The target was a ThiS family protein from Syntrophus.

Target sequence: MSIKLLLVDRLSHLTKGKTMFEVSGKTLGECLNALVNRAPGLKQTLFDKSGSQLQDNILVMVNKKDAGAEGLEKTLTDEDVIYVAMMSQH

Starting nanobody, numbered sequentially along the chain like the target: EVQLVESGGGLVQPGGSLRLSCAASGGTSSSYIMGWFRQAPGKEREFVAAIDTGNGATAYADSVKGRFTISADNSKNTAYLQMNSLKPEDTAVYYCAKIRRVGSSDWGQGTLVTVSS

Predicted starting complex, target first:
């Protein structure tokens, strides 16, 4: 199952300008791990040093609202689109 | 339950400006992220802009950066999207959203913006 993931705003400079990824995973968290495996330069920007929590300024949005859990354990379908953005205070 | 009411859409010429508003009511959150997505006919909904109402942090889609500005007035629970230098490709239904930092969002009903000569 392949899910479309878009990097928004300044994140694309960490991927040499690539903004769209097709990632595999059943949950939002698994899709983010697949992203980082393909683009390791994103790891420290998206996750804390432990690798278990997202940085506070990272926004991970899904285009559809479904019943069920939200957050990193939210389950996804191949029709979902994930947007990842880094918020800034300027 | 959160209710979102958008306003400010309309017809505008290329190069023109519009300001969209989104008033939020209901819910129990003290601080939240407000934002805008848009959907052109026959296309998937896309992210436009977001603001964290607690600390003022923002994010923008690359296609609108420098032309659109998102802001919030916490006393009115309202977010604004100032859209300048509008182009025909900005034509879409604009949806206000109360955005979860990680997960899905709550949506408004949408307001149509048409940029055409």
């Amino acid at each position: 199952m392949s899910i479309k993931l878009l990097l928004v705003d300044r994140l694309s400079h960490l991927t040499k300008g690539k903004t769209m990824f097709e990632v595999s995973g059943k949950t939002l968290g698994e899709c983010l791990n697949a992203l980082v495996n393909r683009a390791p330069g994103l790891k420290q920007t998206l996750f804390d040093k432990s690798g278990s929590q997202l940085q506070d300024n990272i926004l991970v949005m899904v285009n559809k609202k479904d019943a069920g859990a939200e957050g990193l354990e939210k389950t996804l379908t191949d029709e979902d689109v994930i947007y990842v953005a880094m918020m800034s205070q300027h | 339950e959160v209710q979102l009411v958008e306003s400010g859409g309309g017809l505008v010429q290329p190069g023109g400006s519009l300001r969209l508003s989104c008033a939020a009511s209901g819910g129990t959150s003290s601080s939240y992220i407000m934002g805008w997505f848009r959907q052109a006919p026959g296309k998937e909904r896309e992210f436009v802009a977001a603001i964290d109402t607690g600390n003022g942090a923002t994010a923008y889609a690359d296609s609108v950066k420098g032309r659109f500005t998102i802001s919030a007035d916490n006393s009115k629970n309202t977010a604004y999207l100032q859209m300048n230098s509008l182009k025909p490709e900005d034509t879409a239904v604009y949806y206000c959203a109360k955005i979860r930092r990680v997960g899905s969002s709550d949506w408004g009903q949408g307001t149509l913006v048409t940029v055409s000569s």

All structures and binding effects described here were computed, and none was measured.

## Round 1: A57S+R100Y

In the binder's CDR2, A57 lay against target M87, S88 and Q89, while R100 in CDR3 touched target E70. The A57S+R100Y variant was predicted to be affinity-neutral and was not kept. S57 no longer reached Q89, and Y100 found no stable partner, suggesting that arginine's contact with E70 contributed little.

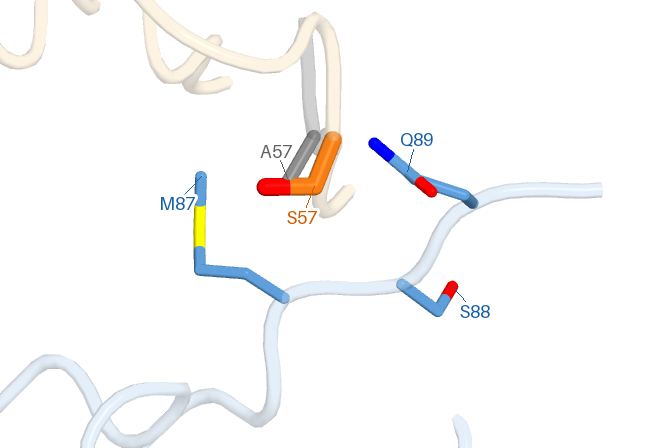
A57S with target M87, S88 and Q89, showing the old side chain in gray, the new one in orange and target residues in blue. Here and below, any dashes link polar atoms that lie close in one sampled model; the text counts only contacts that most of the models share.

## Round 2: A57P+V102L

Binder A57 adjoined target M87 to Q89, and CDR3 residue V102 touched target L54, G71 and L72. Placed in the parent sequence, A57P+V102L shifted predicted binding unfavorably. P57 lost S88, L102 exchanged L72 for V60, and binder G103 lost its backbone hydrogen bond to target V60. That disturbed pairing or the rigidity of proline may have been responsible.

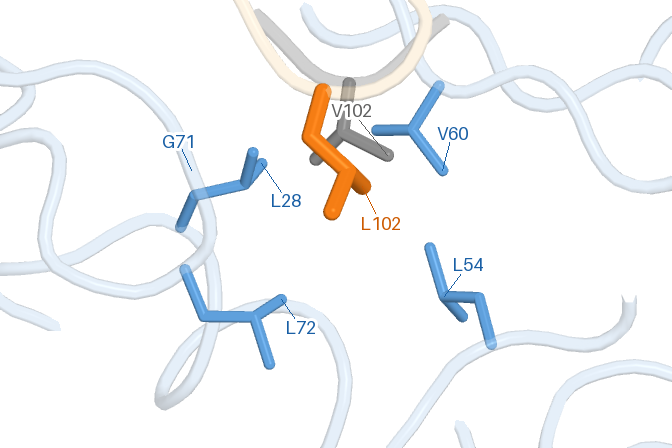
V102L with target L28, L54, V60, G71 and L72.

## Round 3: A50Y+T58L

In CDR2, A50 rested on target M87, and T58 paired backbones with target S88. The target was predicted to associate far less readily with A50Y+T58L than with the parent sequence. Y50 hydrogen-bonded to the backbone of target M86 and M87, and L58 reached target H90. However, binder A57 lost M87 and Q89, and binder F47 lost target M61, so the larger side chains may have displaced their neighbors.

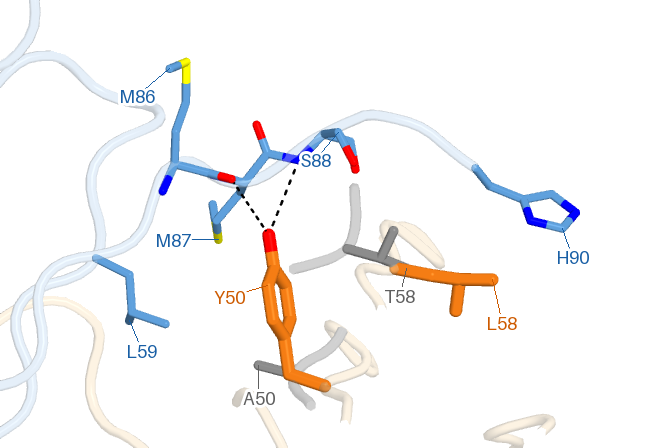
A50Y+T58L with target L59, M86, M87, S88 and H90.

## Round 4: T58S+S104R

Binder T58 held target S88 through its backbone, while S104 in CDR3 touched target K65 and hydrogen-bonded to target E70. Predicted binding after T58S+S104R was reduced. S58 kept the pairing and added a hydrogen bond to target H90, but R104 gave up the serine's contacts and only grazed target G68. A long cation may fit poorly beside the target's lysines.

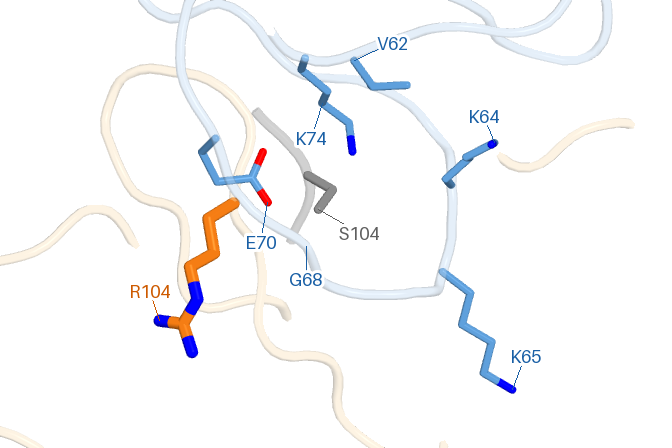
S104R with target V62, K64, K65, G68, E70 and K74.

## Round 5: T58Y+S104Y

The same binder residues, T58 beside target S88 and S104 beside target K65 and E70, became tyrosines. In predicted binding, T58Y+S104Y was a step backward from the parent sequence. Y58 lay against target S88 and H90, while Y104 reached target V62, K64, D66 and K74 and hydrogen-bonded to D80. These additions apparently did not compensate for leaving E70 or accommodating the bulky rings.

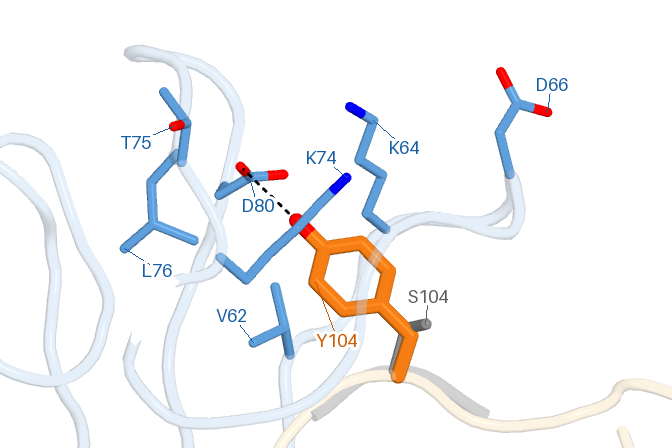
S104Y with target V62, K64, D66, K74 and D80.

## Round 6: I99G+S105A

In CDR3, I99 contacted target M61, and S105 only brushed target V62 and K65. The I99G+S105A variant was predicted to enhance affinity and became the parent sequence. G99 made no lasting contact, but A105 took over the packing against M61 and formed a backbone hydrogen bond with V62. Removing isoleucine may have let the loop settle along this target strand, although neither mutation was tested alone.

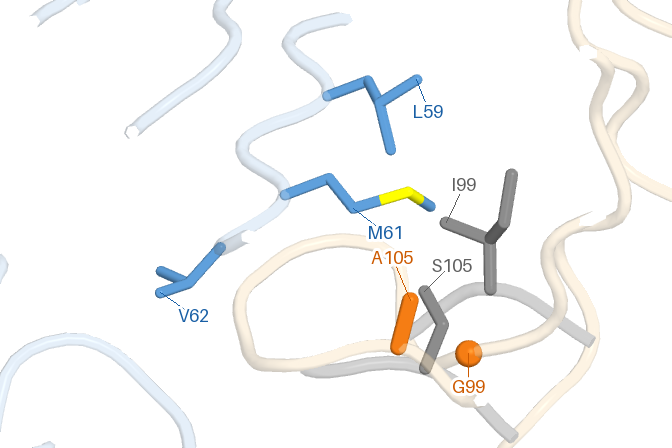
I99G+S105A with target L59, M61 and V62.

## Round 7: N55Y+G103F

Binder N55 in CDR2 was at the fringe of target Q89, and G103 in CDR3 paired with the backbone of target V60 and V62. Introducing N55Y+G103F moved predicted binding in an unfavorable direction. Y55 remained peripheral. F103 kept the pairing and touched target L59 and M61, but binder R100 lost target E70, possibly because the ring crowded the loop.

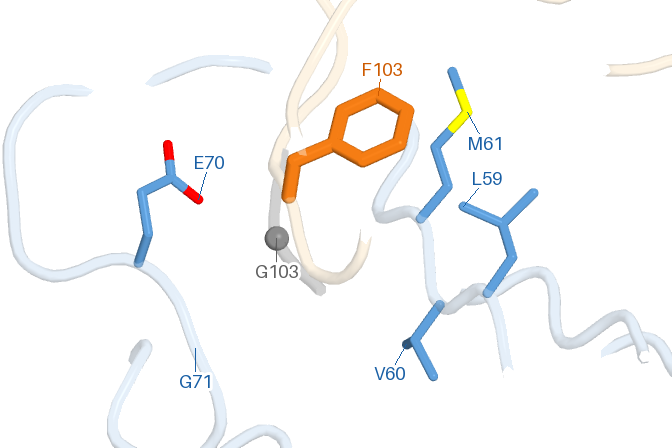
G103F with target L59, V60, M61, E70 and G71.

## Round 8: S104P+A105S

Binder S104 contacted target K65, E70 and K74, while A105 engaged target M61 and V62. The S104P+A105S variant was predicted to associate as readily as the parent sequence, which was retained. P104 took over M61, S105 merely skimmed target G68, and binder framework residues F37 and R45 gained contacts with target N63. This rearrangement may have offset the lost hydrogen bonds.

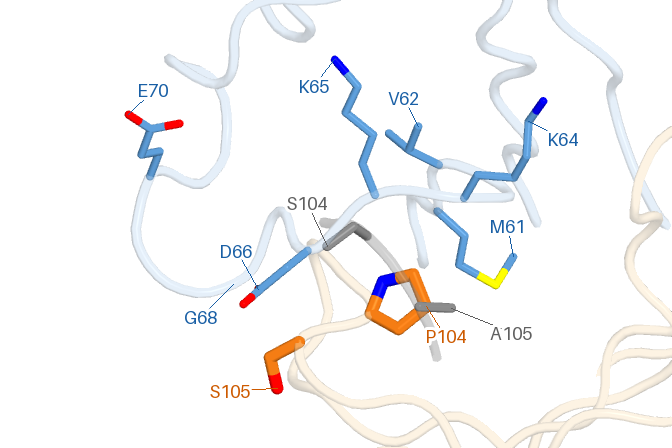
S104P+A105S with target M61, V62, K65, G68 and E70.

## Round 9: A105K+D106I

Binder A105 touched target M61 and bonded to the V62 backbone, and its neighbor D106 lay against target K65. Modelled binding declined after A105K+D106I. K105 kept M61 but lost the backbone bond, and I106 made only marginal contact with K65. Adding a positive charge and removing a negative one near a target lysine was probably also unfavorable.

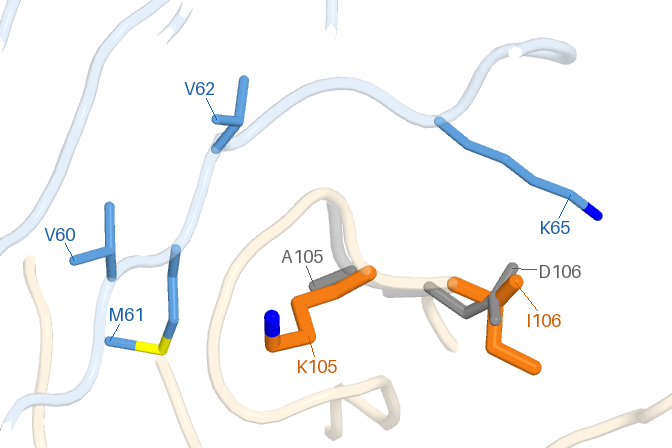
A105K+D106I with target V60, M61, V62 and K65.

## Round 10: A57L+R100E

Binder A57 now sat only loosely against target M87, S88 and Q89, and R100 touched target E70. In predicted binding, A57L+R100E was an improvement, and it became the parent sequence. L57 fitted against that whole segment, while binder I33, T58 and Y60 gained contacts with target M87, S88 and H90, respectively. Leucine plausibly filled space that alanine had left open. E100 still touched E70 despite their like charges, so its contacts offered no explanation for the gain.

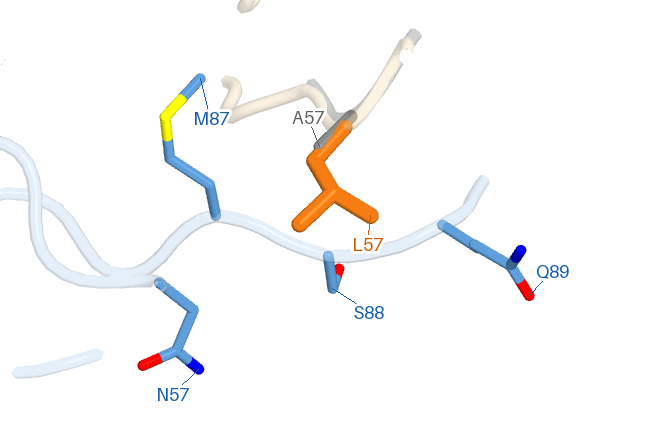
A57L with target N57, M87, S88 and Q89.

## Round 11: V102L+S104G

Binder V102 contacted target L54 and G71, and S104 contacted target K65, E70 and K74. The V102L+S104G variant was computed to be affinity-neutral and was not carried forward. L102 additionally reached target L28, V60 and L72, while G104 kept only a backbone hydrogen bond to E70. As in round 2, leucine at 102 brought no evident benefit, although its partner mutation could have masked one.

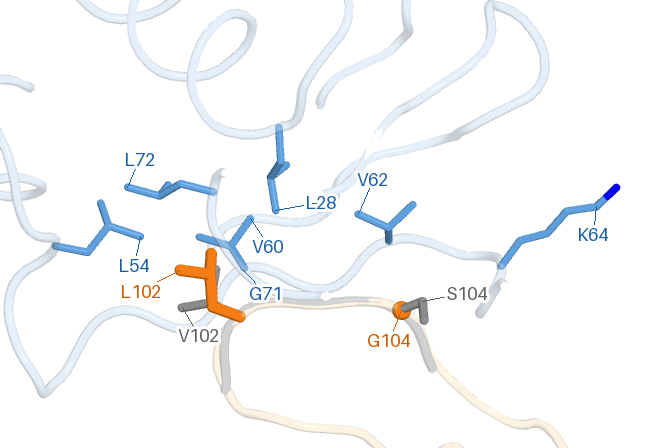
V102L+S104G with target L28, L54, V60, G71 and L72.

## Round 12: I51S+G103W

CDR2 residue I51 scarcely reached target M87, and binder G103 paired with target V60 and V62. In the parent sequence, I51S+G103W caused a large unfavorable shift in predicted binding. S51 stayed peripheral, and W103 kept the pairing and touched target M61, but binder I33 lost M87 and E100 lost target E70. Tryptophan may have crowded CDR3, or serine may have weakened the hydrophobic support beneath CDR2.

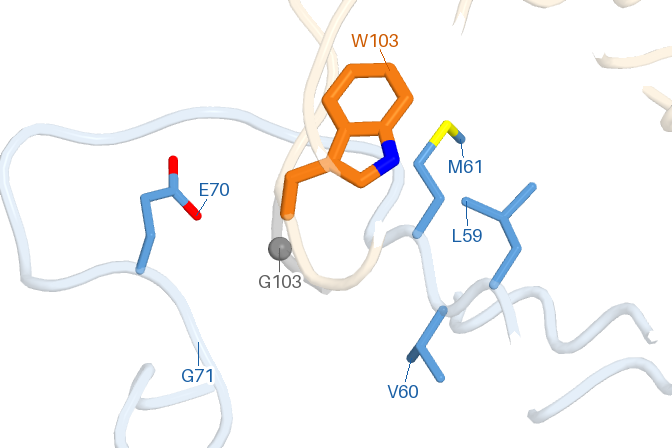
G103W with target L59, V60, M61, E70 and G71.

## Round 13: E100A+A105G

Binder E100 lay against target E70, and A105 engaged target M61 and V62. The target was expected to associate less readily with E100A+A105G than with the parent sequence. A100 left E70 and only brushed target L59, while G105 lost both the M61 contact and the V62 backbone bond. This was consistent with a useful nonpolar side chain at 105, although position 100 may also have contributed.

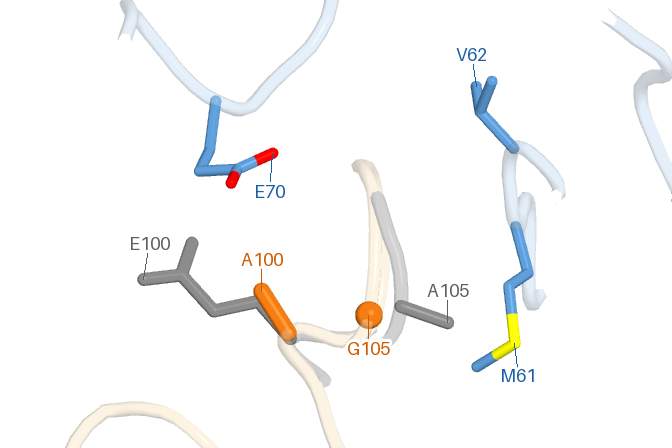
E100A+A105G with target M61, V62 and E70.

## Round 14: I51L+G103S

Binder I51 was at the margin of target M87, and G103 bonded to the backbone of target V60 and V62. Predicted binding after I51L+G103S was essentially unchanged, and the parent sequence stood. L51 remained marginal, while S103 preserved the pairing and touched target E70, suggesting room for a small polar side chain. Binder I33 and E100 lost the same contacts as in round 12, so those losses alone were unlikely to explain the earlier drop.

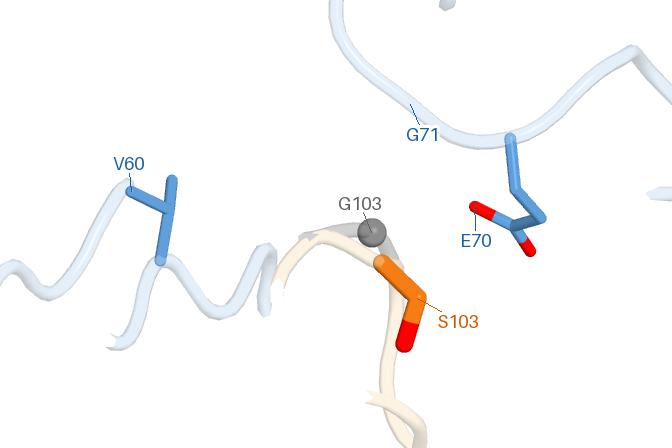
G103S with target V60, E70 and G71.

## Round 15: A97N+G103P

At the base of CDR3, A97 touched target M61, while G103 paired with target V60 and V62. In modelled binding, A97N+G103P was a large step backward. N97 had no persistent contact, P103 lay against target G71 and K74 without the pairing, and binder V102 lost its backbone bond to G71. Proline lacks an amide hydrogen and restricts the backbone, which probably disrupted this network.

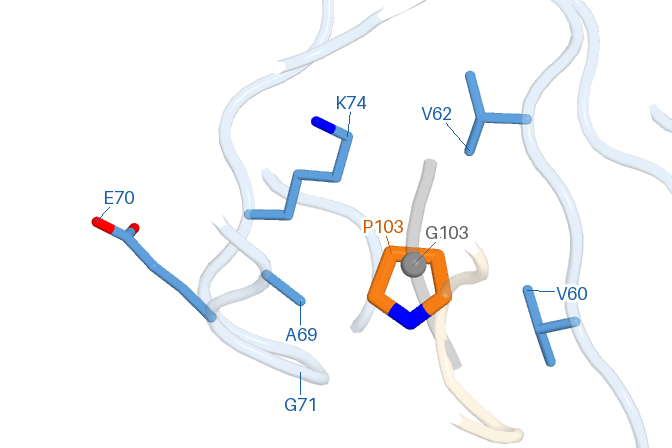
G103P with target V60, V62, E70, G71 and K74.

## Round 16: S104G+A105V

Binder S104 contacted target K65, E70 and K74, and A105 engaged target M61 and V62. The S104G+A105V variant was predicted to enhance affinity and became the parent sequence. G104 retained the backbone bond to E70. V105 kept alanine's contacts and added target N63, while binder F47 regained M61. Valine is nonpolar and favors an extended backbone, so it plausibly suited this strand, with glycine perhaps easing the fit.

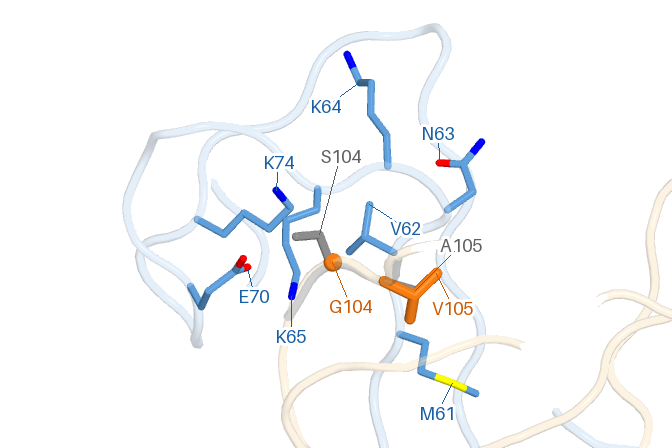
S104G+A105V with target M61, V62, N63, K65 and E70.

## Round 17: D52T+G103A

CDR2 residue D52 rested against target M87, and binder G103 paired with target V60 and V62. Placed in the parent sequence, D52T+G103A shifted predicted binding sharply for the worse. Both new residues kept those contacts, and only the contact between binder I33 and M87 disappeared. This did not explain the size of the drop, and because serine had been tolerated at 103, added bulk alone was an unconvincing cause.

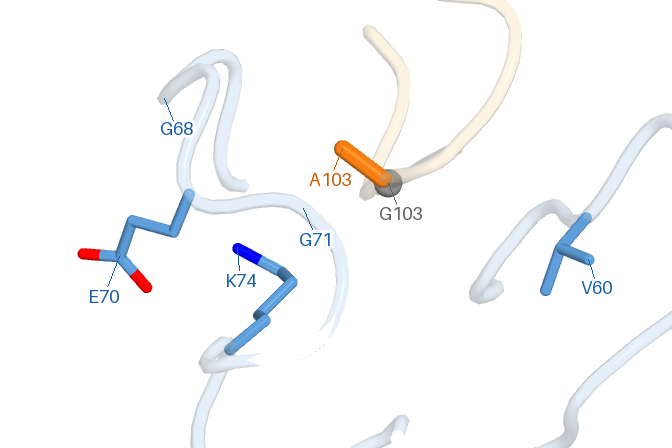
G103A with target V60, G68, E70, G71 and K74.

## Final design and target preferences

The best design came from round 16 and carried A57L+I99G+R100E+S104G+S105V relative to the start. Its interface was modelled with confidence, and its predicted binding was far better than that of the starting nanobody.

Final sequence: EVQLVESGGGLVQPGGSLRLSCAASGGTSSSYIMGWFRQAPGKEREFVAAIDTGNGLTAYADSVKGRFTISADNSKNTAYLQMNSLKPEDTAVYYCAKGERVGGVDWGQGTLVTVSS

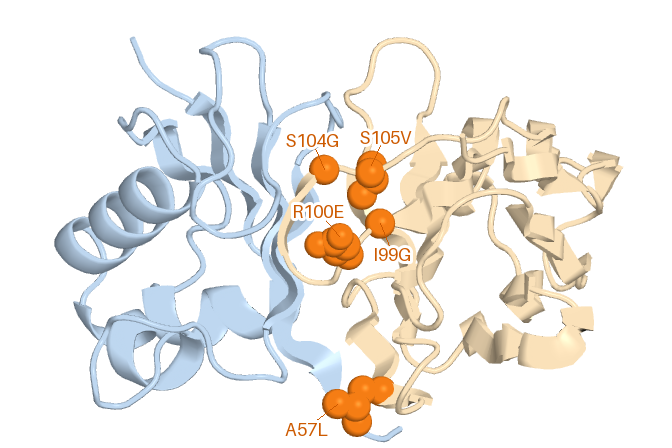
The final complex, with the target in pale blue, the binder in pale orange and side chains that differ from the start as orange spheres.

The predictions favored a CDR3 that paired with the target strand from V60 to V62 through the backbones of binder R101, G103 and V105, while binder V102 touched target L54 and bonded to G71. Glycine was the safest residue at 103, with serine tolerated in one pairing. The best design combined glycines at 99 and 104 with a compact nonpolar residue at 105, where valine joined binder F37 and F47 around target M61. Binder D106 supplied a salt bridge to target K65, and glutamate at 100 accompanied a gain without a clear structural reason.

On the target segment from M87 to H90, the predictions favored leucine at binder position 57, with A50, D52 and the backbone-paired T58 left in place.

Because mutations came in pairs, the warnings apply to combinations. The predictions disfavored variants with aromatic residues, proline or alanine at 103, arginine or tyrosine at 104, lysine or glycine at 105, proline at 57, tyrosine at 50, or any tested replacement of T58. Overall, they favored preserved backbone pairing and modest nonpolar additions over large side chains that simply reached more of the target.